# Redesigning a nanobody against RecX

The target was the regulatory protein RecX from Bacteroidota, or possibly one domain of it.

Target sequence: MPKQLTPEKALDRAQWLCSQSEKCISDIKLKLTQWGIEPNEKQRIIDSLIADGFINEDRFAQTYARDKARFSKWGPRKIEIALRAKRINTETIEKALSCIQNIMSSDNLFEILSKKAKTVRYKDVYDLKSKLLRFGVSRGFDYGEVLNATEKIITHK

Starting nanobody, numbered sequentially along the chain: QVQLVESGGGLVQAGGSLRLSCAASGYTFSDYTMGWFRQAPGKEREGVAAMLWFGERALYADSVKGRFTISRDKGKNTVYLQMDSLKPEDTATYYCAASRFKFFRPGDLQWGQGTQVTVSS

All structures and effects on binding described here were predicted by computation, and none was measured.

Mutant 1. The changes L59I/K102R were made in the starting nanobody, the initial parent sequence, and predicted affinity decreased. L59, in the binder's CDR2, had rested against Q15 and W16 on a target helix, whereas K102 in CDR3 had no consistent partner. The mutant could not be placed on RecX with confidence. Isoleucine branches closer to the backbone than leucine and may have fitted the helix less well, although the two changes were not tested separately. Neither was kept.

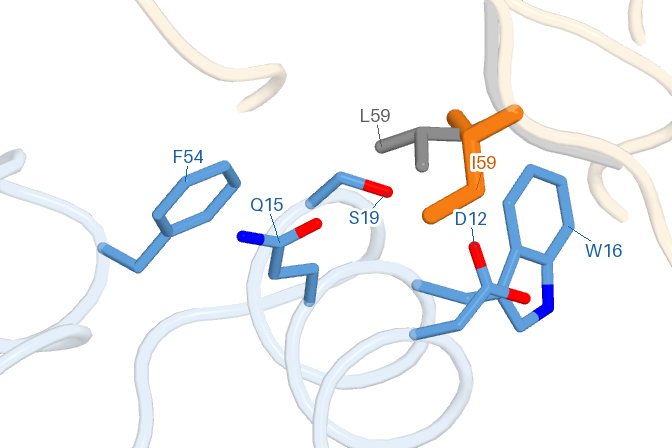
L59I overlaid on the parent's pose near target Q15, W16 and F54, with the old side chain gray, the new one orange and target residues blue. The close-ups each come from a single predicted structure, whose polar contacts are dashed; the text goes by what most predictions agree on, which may be fewer bonds.

Mutant 2. With F103D/F104S in CDR3, the modelled interface deteriorated. Binder F103 had packed against target S19, G53, F54 and R59, while binder F104 formed a main-chain hydrogen bond with the backbone of target S19. No reliable binding arrangement emerged for the mutant. Aspartate could in principle pair with target R59, but two small polar side chains probably could not replace the surface supplied by the rings. The parent sequence was retained.

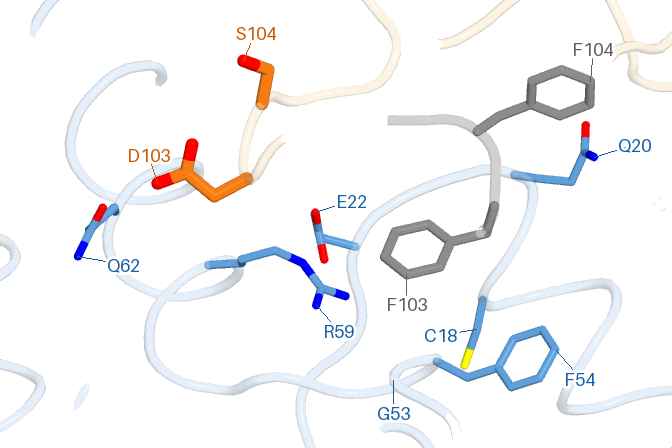
F103D/F104S superimposed on the parent's pose, with target C18, Q20, G53, F54 and R59.

Mutant 3. The single CDR2 change L59F decreased predicted affinity. The leucine had lain against target Q15 and W16, and with phenylalanine in its place the nanobody's position became uncertain. An aromatic ring might seem a natural partner for tryptophan, but the result suggested that shape mattered here as well as hydrophobicity. Leucine stayed.

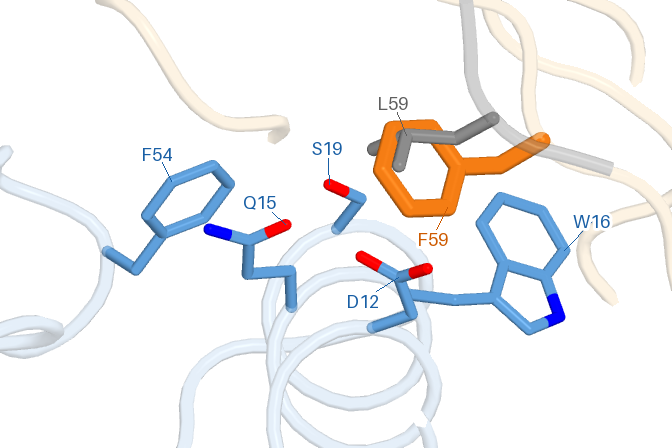
L59F beside target Q15, W16, S19 and F54.

Mutant 4. The modelled interface improved with L52M, also in CDR2. The leucine had contacted target F54; the methionine instead lay against target S19, and binder L59 picked up a contact with target F54. The flexible, unbranched methionine may have allowed the two binder residues to share this surface more comfortably. This mutant became the parent sequence.

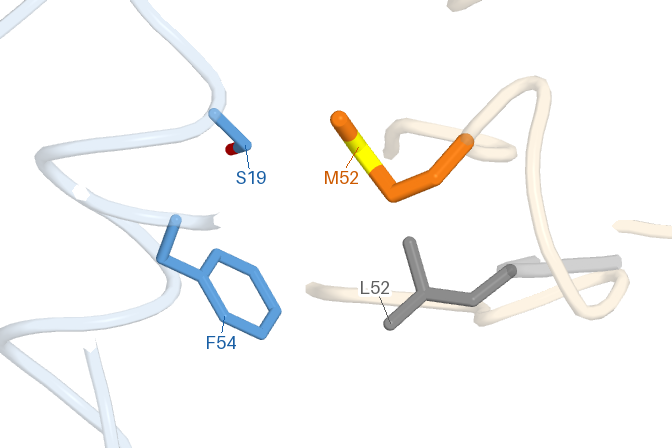
L52M with target S19 and F54.

Mutant 5. Introducing K102E/G107S into CDR3 increased predicted affinity. Binder G107 had only grazed target F71, whereas the serine packed against that ring. Neither lysine nor glutamate at binder position 102 made a persistent contact with RecX. The added packing offered the more visible explanation, but the charge reversal could have acted at a distance or through the shape of the loop, so the gain belonged to the pair. Both changes were carried forward.

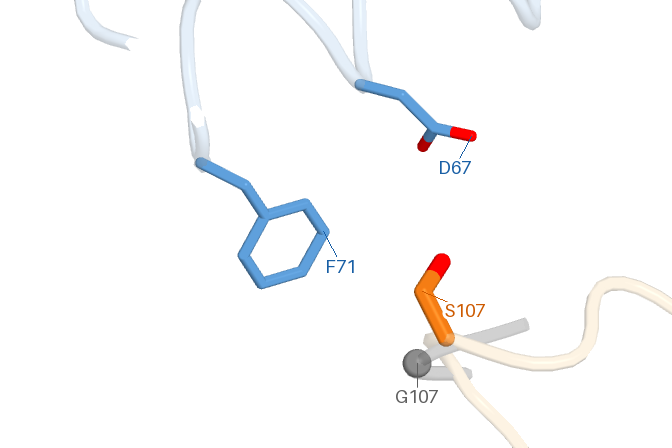
G107S near target D67 and F71.

Mutant 6. After the CDR3 changes S107V/D108N, the modelled interface deteriorated sharply. In the parent sequence, S107 lay against target F71 and D108 brushed the same ring; the mutant gave no trustworthy complex. Valine added bulk and removed a hydroxyl near target D67, while asparagine removed a negative charge in the neighbourhood of target R70. Either could have upset a site that was polar as well as aromatic. The pair was discarded.

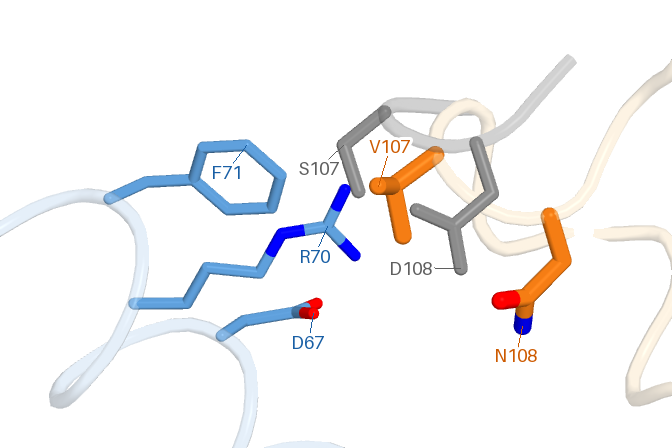
S107V/D108N laid over the parent's pose, with target D67, R70 and F71.

Mutant 7. The reversion M52L left predicted affinity essentially unchanged. This CDR2 residue gave up its contact with target S19 and returned to target F54. The advantage of methionine in mutant 4 was thus no longer evident in a binder carrying E102 and S107, and the contacts did not explain why. The parent sequence kept M52.

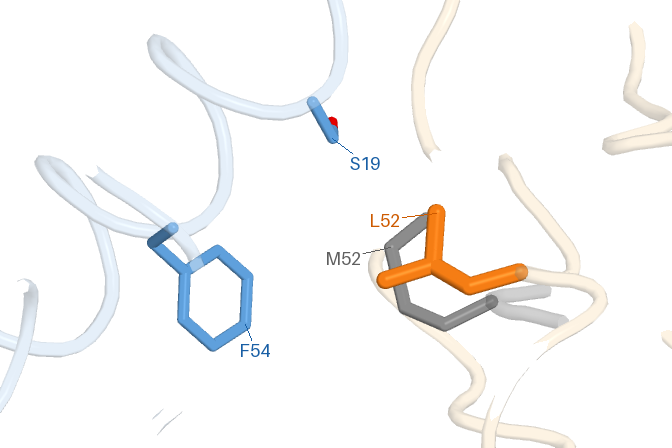
M52L alongside target S19 and F54.

Mutant 8. Predicted affinity decreased when F54M was made in the binder's CDR2. The phenylalanine had made only glancing contact with target D52 and F54. Methionine found no lasting partner, and binder F103 lost a contact with target C18 that was present in the parent sequence. The ring may therefore have helped to position neighbouring binder residues despite touching little of RecX itself. The change was dropped.

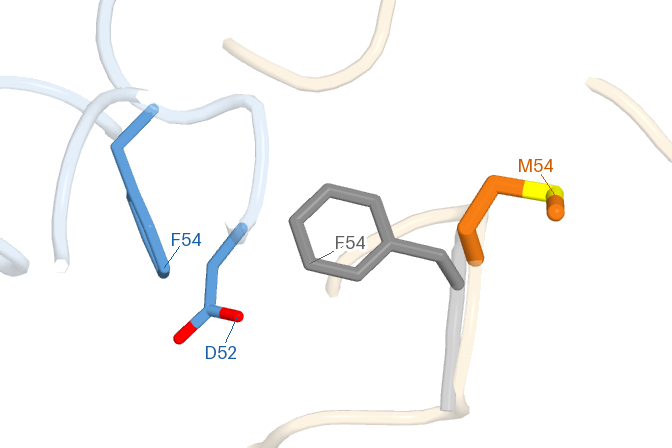
Binder F54M with target D52 and F54.

Mutant 9. L59W caused a large decrease in predicted affinity. In the parent sequence this CDR2 leucine fitted against target Q15, W16 and F54, but the tryptophan mutant had no dependable placement. As with phenylalanine, a broad, rigid ring probably could not occupy the space that suited leucine without displacing the nanobody. L59 was retained.

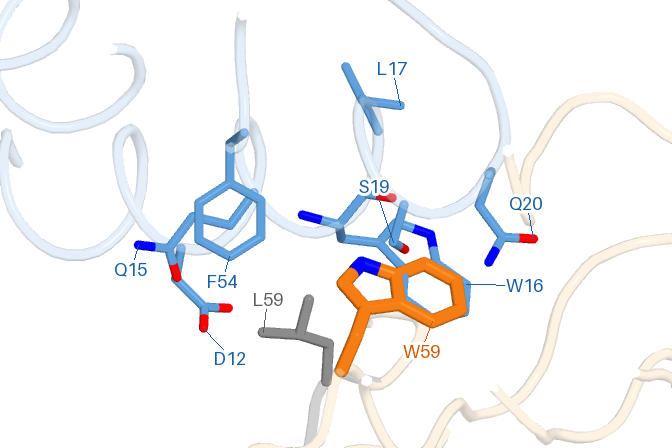
L59W overlaid on the parent's pose among target Q15, W16, S19 and F54.

Mutant 10. The binder changes F54Y/F103Y added a hydroxyl to one ring in CDR2 and another in CDR3, and the modelled interface deteriorated greatly. Binder F103 had been seated against target C18, S19, F54 and R59, while binder F54 skimmed target D52 and F54. The mutant's contacts could not be assigned reliably. A hydroxyl needs both room and a hydrogen-bond partner, which the closely packed position 103 may have lacked, though either tyrosine could have been responsible. Both phenylalanines stayed.

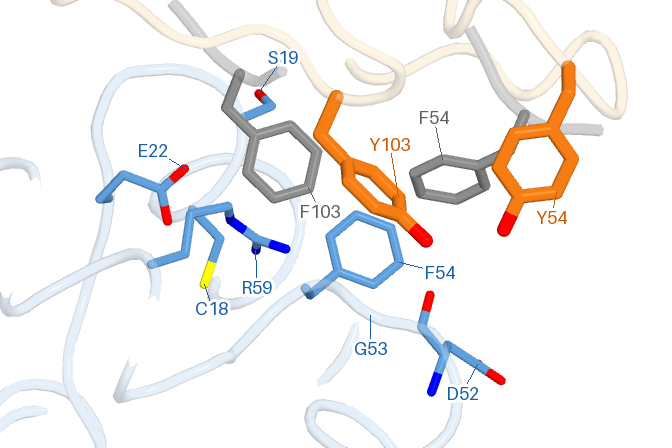
Binder F54Y/F103Y superimposed on the parent's pose, with target C18, S19, D52, F54 and R59.

Mutant 11. Predicted affinity decreased steeply with L59Y/D108P. These changes replaced the CDR2 leucine that met target Q15, W16 and F54 and the CDR3 aspartate at the edge of target F71, and no convincing complex resulted. Tyrosine followed the pattern of the other aromatic residues at binder position 59. Proline, however, both removed a charge and constrained the loop, and may have contributed. Neither change was adopted.

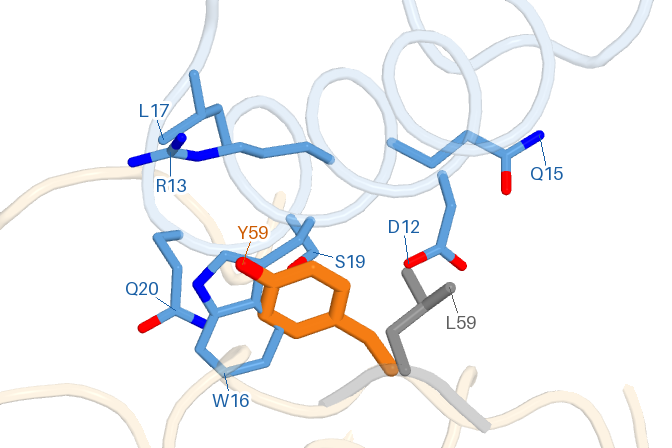
L59Y laid over the parent's pose near target Q15, W16 and S19.

Mutant 12. The CDR2 pair M52N/L59M made the modelled interface deteriorate severely. Binder M52 had covered target S19, next to the patch of Q15, W16 and F54 covered by binder L59. With both replaced, the binding orientation was poorly defined. A shorter, polar asparagine and a more flexible methionine plausibly loosened this shared packing, but their separate effects remained unknown. The parent sequence stood.

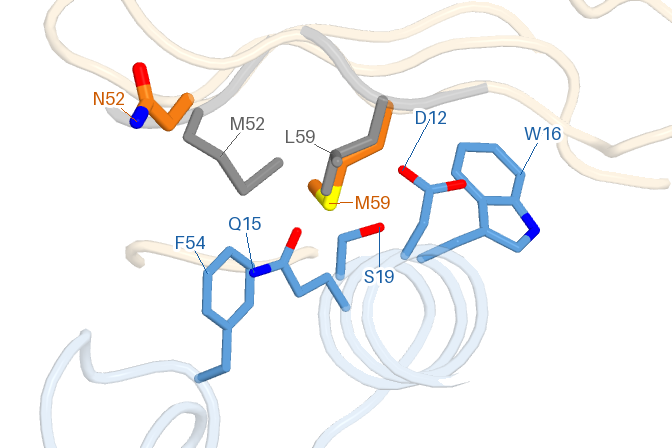
M52N/L59M overlaid on the parent's pose, with target Q15, W16, S19 and F54.

Mutant 13. R105N, in CDR3, decreased predicted affinity. The arginine had packed against target T63 and hydrogen-bonded to it, although its positive charge lay close to that of target R66. Asparagine still touched T63 but hydrogen-bonded to target D67 instead, and binder F103 lost its packing against target R59. Relief of the repulsion was apparently not enough, perhaps because the much shorter side chain shifted the loop in reaching its partner. The change was not kept.

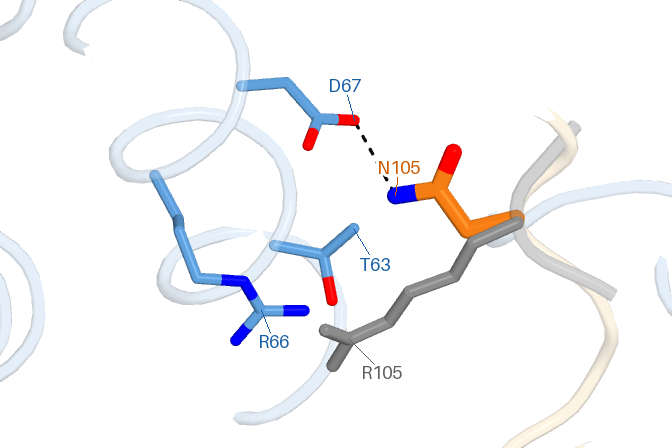
R105N beside target T63, R66 and D67.

Mutant 14. When the binder received F54L/P106Y, the modelled interface deteriorated. P106 in CDR3 had sat against target S21, whereas the tyrosine merely brushed target Q20. In CDR2, leucine lost the light contacts with target D52 and F54, and binder F103 again parted from target C18, as in mutant 8. Loss of the supporting ring, of the proline's packing and rigidity, or of both could have accounted for the result. Both changes were set aside.

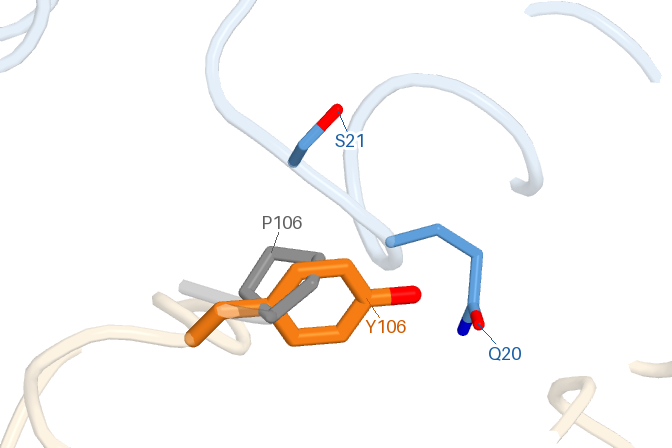
P106Y with target Q20 and S21.

Mutant 15. Combining F54I/F104L in the binder decreased predicted affinity. The CDR2 isoleucine grazed target D52 and G53, where the ring had grazed D52 and F54. In CDR3, L104 lost the phenylalanine's packing against target Q20, but kept the backbone hydrogen bond to target S19 and added another to S21. Binder M52 and R57 also gained packing against target F54 and Q15, respectively. These contacts did not readily explain the decrease, although it agreed with the other replacements of binder F54. The parent sequence was unchanged.

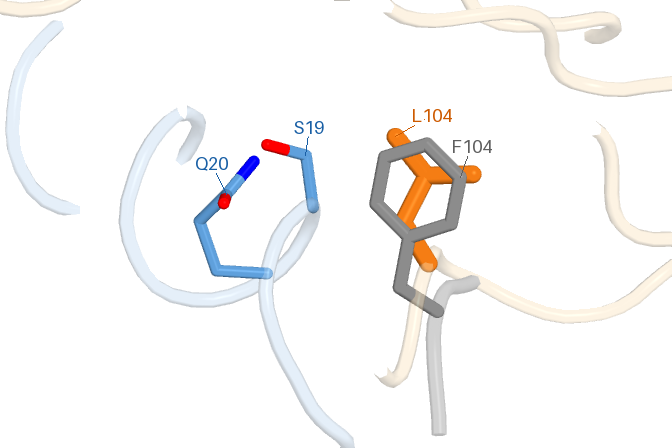
F104L next to target S19 and Q20.

Mutant 16. With F104L/R105Q in CDR3, predicted affinity increased. L104 preserved the backbone hydrogen bond to target S19 while giving up the packing against Q20. Q105 lost the arginine's hydrogen bond to target T63, but packed against target S21 and T63 and hydrogen-bonded to D67 and the backbone of E22. It also removed the positive charge beside target R66. Glutamine is one methylene longer than asparagine, and that reach may have let it bridge partners that N105 could not. Neither change was tested alone, however, and both were carried forward.

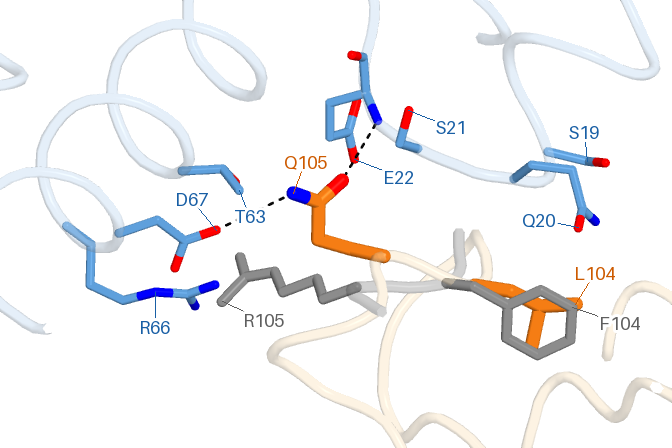
F104L/R105Q with target S19, Q20, S21, E22, T63, R66 and D67.

Mutant 16 was the best design overall, differing from the starting nanobody by L52M/K102E/F104L/R105Q/G107S. Its modelled interface was greatly improved over the start, although confidence in that interface was only moderate.

Final sequence: QVQLVESGGGLVQAGGSLRLSCAASGYTFSDYTMGWFRQAPGKEREGVAAMMWFGERALYADSVKGRFTISRDKGKNTVYLQMDSLKPEDTATYYCAASRFEFLQPSDLQWGQGTQVTVSS

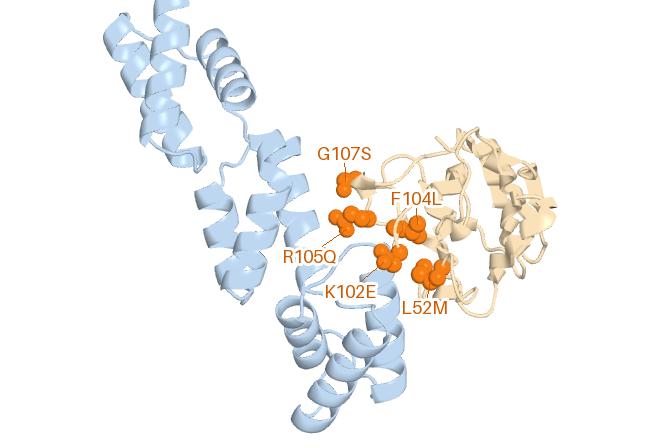
The whole final complex, with RecX pale blue, the nanobody pale orange and the side chains that differ from the start as orange spheres.

Taken together, the predictions favored closely fitted nonpolar side chains over the target surface around Q15, W16, S19 and F54. Leucine at binder position 59 and phenylalanine at 103 appeared to carry this packing, with methionine or leucine acceptable at 52. Phenylalanine was also favored at binder position 54 despite its sparse contacts. Along the target helix, binder R57 hydrogen-bonded to Q15, and the framework residues A61, D62 and K65 supplied packing against W16 and salt bridges to R13 and D12, respectively. These four binder residues were never varied, so their importance was untested.

In the rest of CDR3, the predictions favored a backbone hydrogen bond from position 104 to target S19, which either phenylalanine or leucine provided, and a neutral polar side chain with the reach of glutamine at 105. Proline at 106, a small hydroxyl-bearing serine at 107 and aspartate at 108 completed the preferred loop, though the evidence for these, as for glutamine, came from paired changes. In the final model, binder S107 hydrogen-bonded to target R66 and D67 while resting against F71, and binder D108 formed a salt bridge with target R66. The predictions argued against aromatic residues at binder position 59, replacing the phenylalanine at 54 and shortening 105 to asparagine. With less certainty, they also disfavored polar groups at 52 and 103 and valine at 107.